Nanobody substitutions against a bleomycin resistance protein from Bacteroidota

Target: MSQTIIPIFRIFDYPKAVEFYVNWLGFTIAWEHRFGENSPVYLEITKGDLKLHLSEHHSDATPGSKVLIDYPELESFHKELIAKNYHYMKPGFNEAFWGAWVVNVIDPFGNRLEFFQRIEKPVTP

Starting nanobody, numbered sequentially along the chain: QVQLVESGGGLVQAGGSLRLSCTASGYDFDVIGMAWYRQAPGKERELVAAITFPGGTDYADSVKGRFTISRDNTKNTVSLQMDSLKPEDTAVYYCNAAVLSKKTRRLGEFWGQGTQVTVSS

Computed backbone of the complex, before any changes:
């Protein structure tokens, strides 16, 4: 038996969400739904094993949430993000005090994603 | 294959209440949203109330404060509690469900056959 978490992020603008999550971060839209042409959207995005939901519905999530994401090969991902030259930010690739590499991004709505990769140090020398 | 079974319609005096119910039945699906629509004679069908997978709700302006949509995820049932009914609420009410096939991961929409609500003055 495996248990999982699906974070739900509040979004306010579908095109800006697509620009950030799909076009820049490289998520894929698994499915999306609206009850009517001008109704709020609810969608699932995925990247590898990562799964997030994004909602324009005001009661589905509180804006400004944060997730930490354990992400292998983080330096390679960071180089990819920089090479895409996203208009609104250029995130760093930094060593955190708690022993991990980190890349921090903030979506257009204030939701925060901290991608991290623990530094494996068999420290005996 | 998903089927929607509606109940609870009928005739009621203005100011009265009705509770509509809709149950999605079938296998191998997840319901990701359910809604009630209505259509009066000679009018376009309109969204009345909707509820999303995590429980967020949305209402037409004309019913806010009078109608309440609720969902029981363990039974795949949505209910619409309609209070302070007006003659203008007279319509056929349709249940709608957005579902995700567990097998194919494809999104589909299904509709009930409709239930008549008549509000007399």
């Amino acid at each position: 038996m495996s248990q999982t978490i699906i974070p739900i992020f509040r979004i306010f603008d579908y095109p800006k969400a697509v620009e950030f999550y799909v076009n820049w971060l490289g998520f894929t839209i698994a499915w999306e739904h609206r009850f009517g042409e001008n109704s709020p959207v609810y969608l699932e995005i995925t990247k590898g094993d990562l799964k997030l939901h994004l909602s324009e519905h005001h009661s589905d999530a509180t804006p400004g949430s944060k997730v930490l994401i354990d992400y292998p090969e983080l330096e390679s991902f960071h180089k990819e993000l920089i090479a895409k030259n996203y208009h609104y930010m250029k995130p760093g690739f930094n060593e955190a005090f708690w022993g991990a590499w980190v890349v921090n991004v903030i979506d257009p709505f204030g939701n925060r994603l901290e991608f991290f990769q623990r530094i494996e140090k068999p420290v005996t020398p | 294959q998903v089927q929607l079974v509606e109940s609870g319609g009928g005739l009621v005096q203005a100011g009265g209440s009705l509770r509509l119910s809709c149950t999605a039945s079938g296998y191998d699906f997840d319901v990701i949203g359910m809604a009630w629509y209505r259509q009066a004679p000679g009018k376009e069908r309109e969204l009345v109330a909707a509820i999303t997978f995590p429980g967020g709700t949305d209402y037409a302006d004309s019913v806010k404060g009078r109608f309440t949509i609720s969902r029981d995820n363990t039974k795949n049932t949505v209910s619409l509690q309609m209070d302070s009914l007006k003659p203008e609420d007279t319509a056929v009410y349709y249940c709608n469900a957005a579902v995700l096939s567990k097998k194919t991961r494809r999104l589909g929409e299904f509709w009930g056959q409709g239930t008549q609500v008549t509000v007399s003055s």

The structures and binding effects below, however plausible, are predictions and were not measured.

Round 1. T52→W, in the binder's CDR2, was predicted to have a neutral influence on binding. Threonine had rested against target H57 and hydrogen-bonded to target D60. Tryptophan gave up that bond but added packing with target F35 and Y42, and the two effects may have cancelled. The starting design remained the template, the best design so far and the base for each new round.

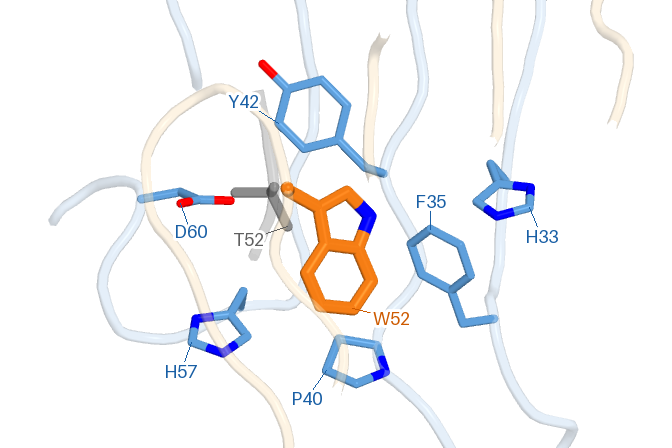
T52→W beside target F35, Y42, H57 and D60, with the old side chain gray, the new one orange and target residues blue. In every panel, a dashed line is a polar contact in that particular model; the text goes by what most predictions agree on, which may be fewer bonds.

Round 2. With A35→L in CDR1, predicted engagement of the target waned. Both side chains touched target F35, but binder L47 lost its contact with that ring and binder E109 lost its hydrogen bond to target H33. Leucine probably crowded a space that suited alanine. The template stood.

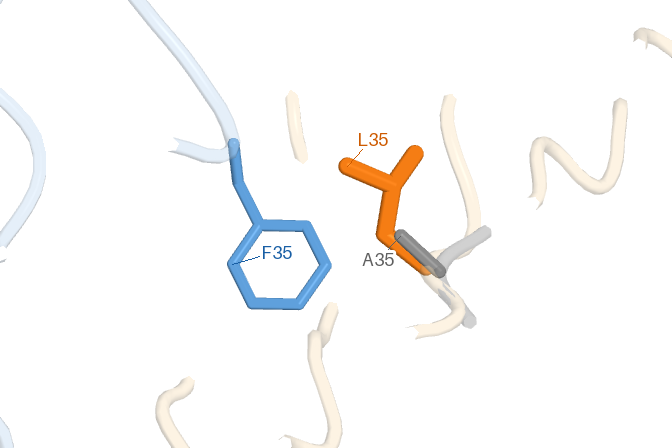
A35→L beside target F35.

Round 3. D58→E in CDR2 brought a modelled gain in complex formation. Aspartate had only grazed target P40, whereas glutamate lay against target H57 and hydrogen-bonded to it, presumably thanks to its extra methylene. Binder F53 also gained packing with target Y42 and H53, although the bond from binder E109 to target H33 was lost. This variant became the template.

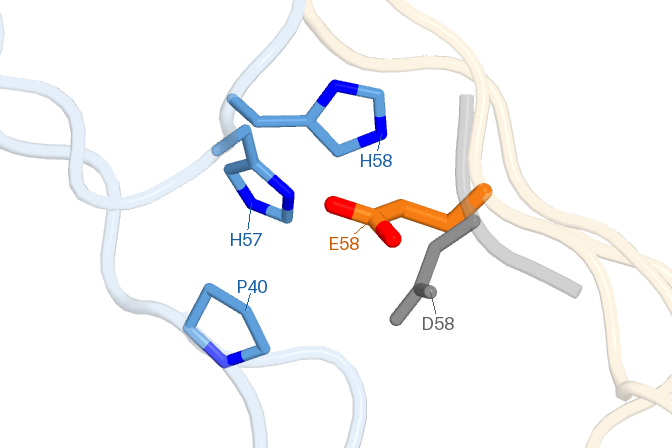
D58→E near target P40, H57 and H58.

Round 4. The substitutions were I32→M in CDR1 and T52→N, F53→S and E58→T in CDR2. The computed verdict was strongly destabilizing for binding. N52 kept the bond to target D60, but M32 and S53 lost firm contact with the target's aromatic residues, T58 lost the bond to target H57, and the binder shifted. No single substitution could be blamed, and none was kept.

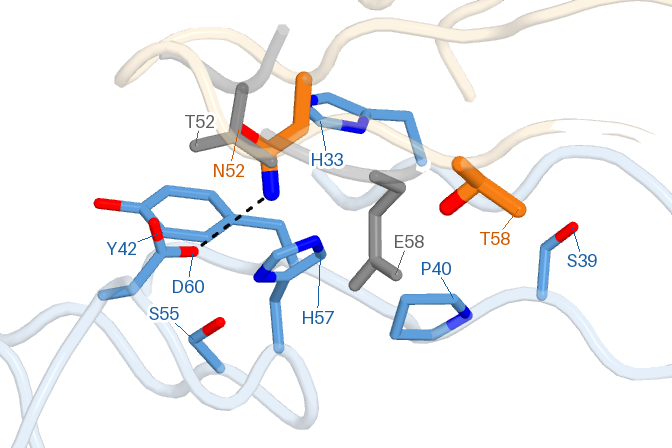
T52→N and E58→T near target S39, P40, Y42, H57 and D60.

Round 5. G56→Y in CDR2 was predicted to disfavor binding. The glycine backbone had hydrogen-bonded to target D60. Tyrosine instead leaned on target H57 and H58, and binder T52 lost its own bond to D60. The new packing apparently did not repay the lost polar contacts, and the template stayed.

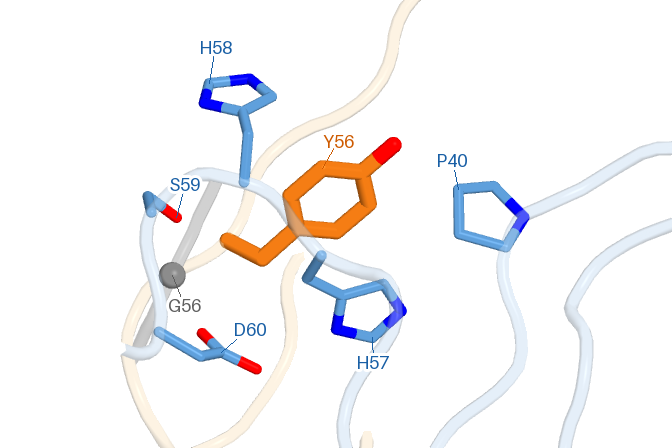
G56→Y near target H57, H58, S59 and D60.

Round 6. With T52→W and P54→Y in CDR2 and L100→F and L107→K in CDR3, predicted engagement intensified. In a shifted pose, W52 nestled among target H33, F35, Y42 and H57, hydrogen-bonding to H57. Y54 kept proline's packing with target Y42 and D60 and added a bond to D60, while F100 took over the contact with target W31. Where leucine had only touched target H33, K107 bonded to it and to the target E32 backbone. Binder E58 switched its bond from target H57 to S39. T52→W alone had been neutral on an earlier template, so the credit belonged to the set, which became the new template.

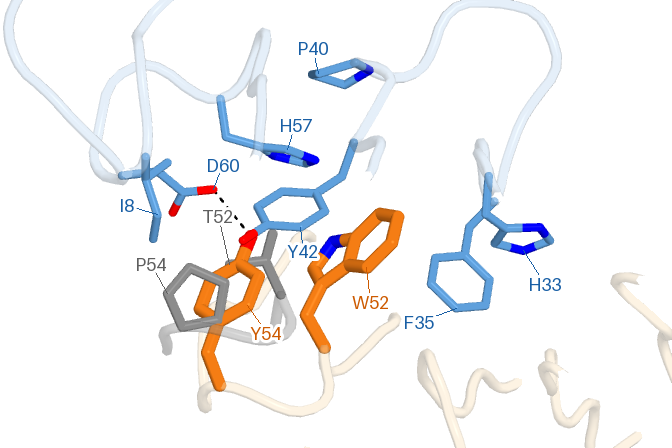
T52→W and P54→Y among target H33, F35, Y42, H57 and D60.

Round 7. G56→N in CDR2 yielded a modelled gain in complex formation. In this template glycine had no stable target contact, while asparagine hydrogen-bonded to target S59 and D60. A compact amide seemed to suit this polar loop better than the bulky ring of round 5. The substitution was carried forward.

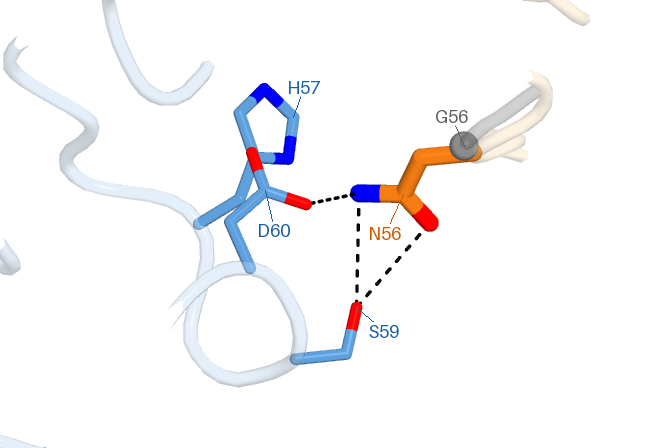
G56→N beside target H57, S59 and D60.

Round 8. The changes were G33→F and M34→Y in CDR1, Y54→N in CDR2 and K107→Y in CDR3. Together they were computed to be strongly destabilizing for binding. F33 gained packing with target H33 and F35, but Y34 made no lasting contact, N54 retained only the bond to target D60, and Y107 traded lysine's hydrogen bonds for contact with target W31. Binder Y37, W52 and E58 also lost bonds, suggesting a disturbance across the interface. The template was retained.

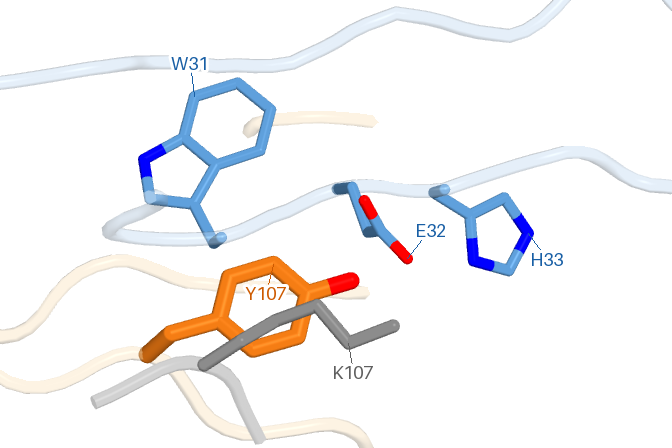
K107→Y near target W31, E32 and H33, with the old binder superposed on the new pose.

Round 9. G33→F in CDR1, A50→W in CDR2, and F100→L and R105→L in CDR3 were predicted to disfavor binding strongly. The variant could not be placed reliably on the target, so its contacts were unknown. G33 and A50 had both lain near target F35, and two large rings there may have left it no room. The set was discarded.

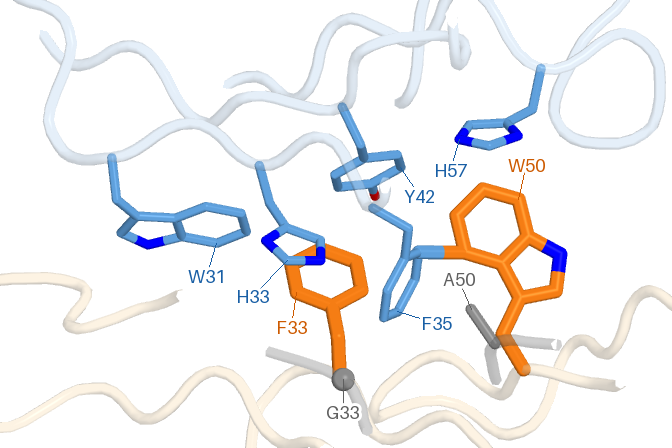
G33→F and A50→W near target W31, H33, F35, Y42 and H57.

Round 10. With A35→V in CDR1, F53→A and Y54→D in CDR2, and F100→Q in CDR3, predicted engagement waned sharply. No dependable binding arrangement emerged. The set removed rings that had covered target W31 and Y42 and may have put a negative charge near target D60, either of which could have contributed. The template stood.

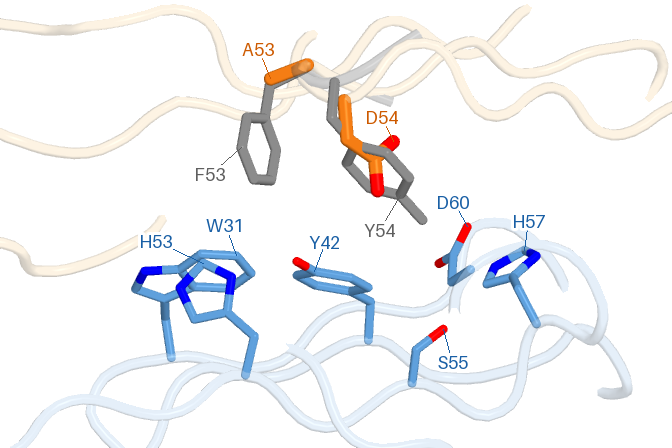
Y54→D and F53→A near target W31, Y42, H53 and D60, with the variant superposed on the earlier design's pose.

Round 11. A35→L in CDR1, A50→S and Y54→P in CDR2, and E109→G in CDR3 led to a large modelled loss in complex formation. P54 still touched target Y42 but could not donate tyrosine's bond to target D60, and G109 lost contact with target H33. As the binder shifted, its L35 and W52 left target F35, and its Y37 lost a bond to that residue's backbone. Nothing was carried forward.

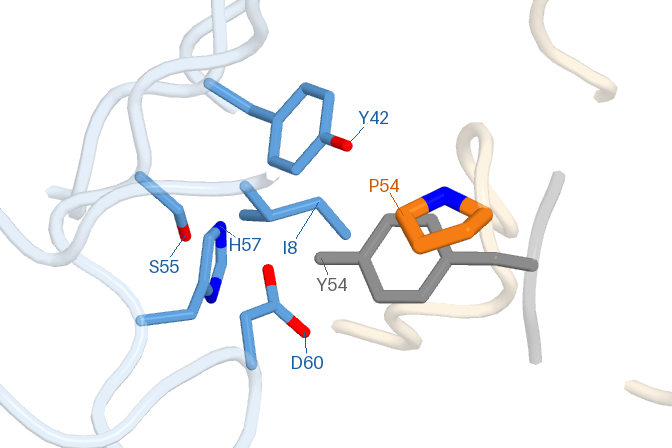
Y54→P near target I8, Y42, H57 and D60.

Round 12. The substitution was N96→V in CDR3, and the computed verdict was destabilizing for binding. Asparagine had only brushed target F35, and valine made no persistent contact. So small a difference did not explain the result. The template kept N96.

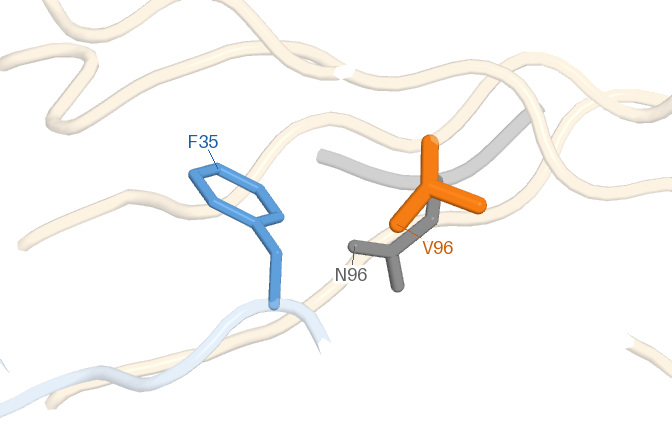
N96→V near target F35.

Round 13. I32→L and M34→T in CDR1, with A50→V and Y54→M in CDR2, were predicted to disfavor binding strongly. L32 extended its packing from target W31 to H33 and Y42, while T34 and V50 kept similar contacts with target F35. M54 lost tyrosine's packing with target Y42 and its bond to target D60, a plausible cause that this combination could not isolate. The template stayed.

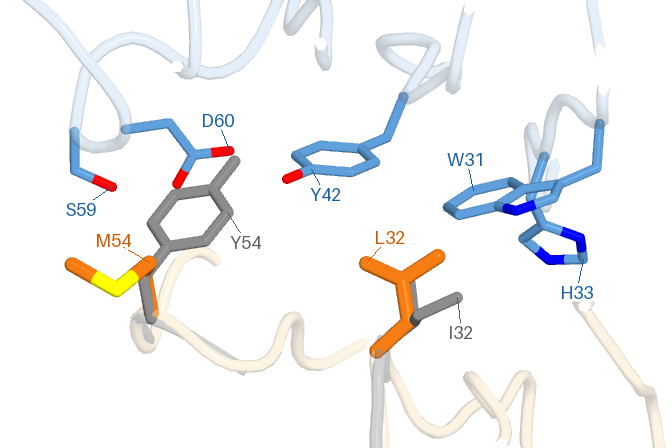
Y54→M and I32→L near target W31, H33, Y42 and D60, with the old binder superposed on the new pose.

Round 14. With R105→K in CDR3, predicted engagement persisted essentially unchanged. Arginine had just skimmed target A30, and lysine held no regular contact, consistent with a peripheral position where either positive side chain served. R105 was retained.

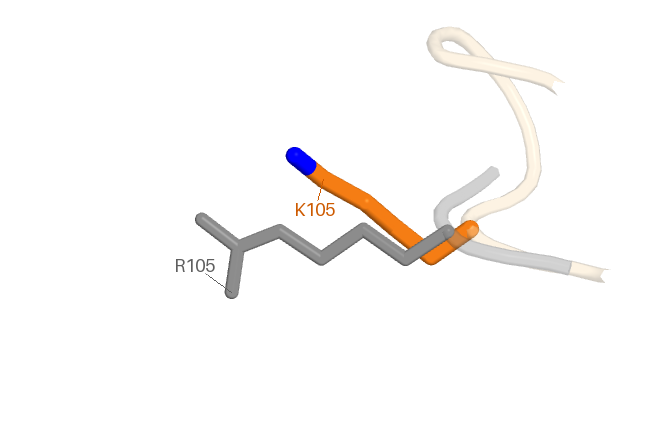
R105→K, with no target residue close enough to be drawn.

Round 15. F53→N in CDR2 produced a large modelled loss in complex formation. Phenylalanine had lain against target W31 and Y42, whereas asparagine engaged neither. Neighboring binder Y54 also lost its packing and bond with target D60. The F53 ring therefore seemed both to cover an aromatic patch and to hold its neighbor in place. It stayed in the template.

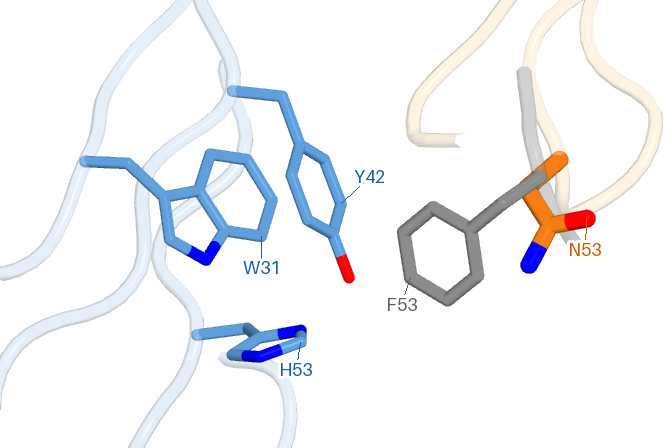
F53→N near target W31, Y42 and H53.

Round 16. The changes were I32→N in CDR1, A50→P and F53→Y in CDR2, and F100→I in CDR3. The computed verdict was strongly destabilizing for binding, with no trustworthy placement of the binder. Binder positions 32, 53 and 100 had all touched target W31, and proline may have distorted the backbone at 50, but the cause remained unresolved. The set was dropped.

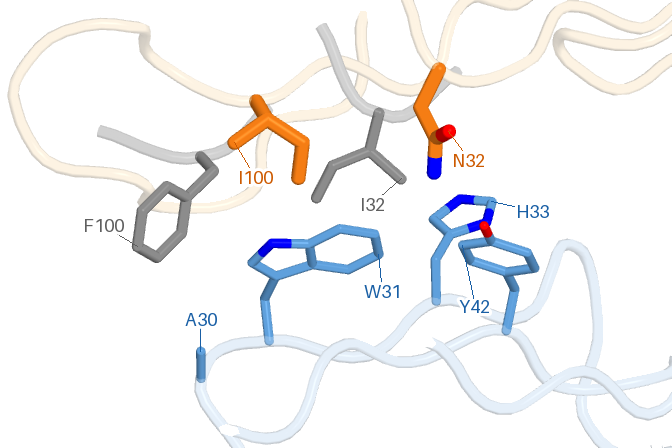
F100→I and I32→N near target A30, W31, H33 and Y42.

The best design overall came from round 7 and carried T52→W, P54→Y, G56→N, D58→E, L100→F and L107→K. It was predicted to bind far better than the start, with a confidently modelled interface.

Final nanobody: QVQLVESGGGLVQAGGSLRLSCTASGYDFDVIGMAWYRQAPGKERELVAAIWFYGNTEYADSVKGRFTISRDNTKNTVSLQMDSLKPEDTAVYYCNAAVFSKKTRRKGEFWGQGTQVTVSS

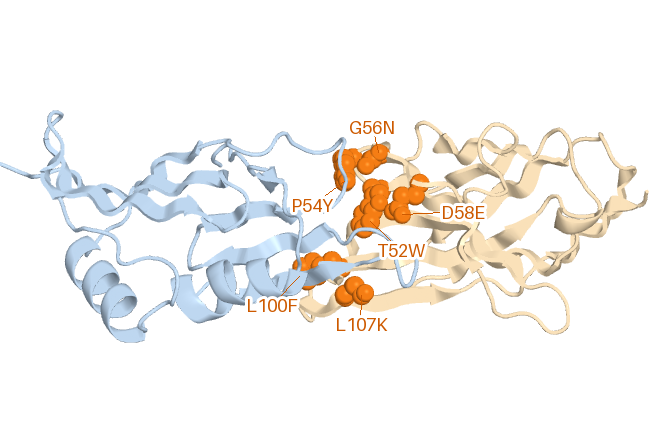
The final complex, with the target pale blue, the binder pale orange and side chains differing from the start as orange spheres.

The predictions favored a binder that covered the target's aromatic residues and hydrogen-bonded around them. Binder I32, F53 and F100 supplied hydrophobic cover for target W31, while binder W52, F53 and Y54 met target Y42. The evidence for an individual ring was clearest at 53. Target F35 sat among binder A35, Y37, L47, A50 and W52, with a small side chain preferred at 35.

At the polar edges, the predictions favored a compact amide at binder 56 for target S59 and D60, and glutamate's reach at binder 58 for target H57 and S39. Binder Y54, bonding to target D60, and K107, bonding to target H33 and the E32 backbone, were supported only as parts of combinations.

The predictions argued against leucine at binder 35, tyrosine at 56, valine at 96 and a small polar residue at 53. Every set that replaced Y54 or added bulk at 33 or 50 also fared far worse, although those substitutions were never tested alone.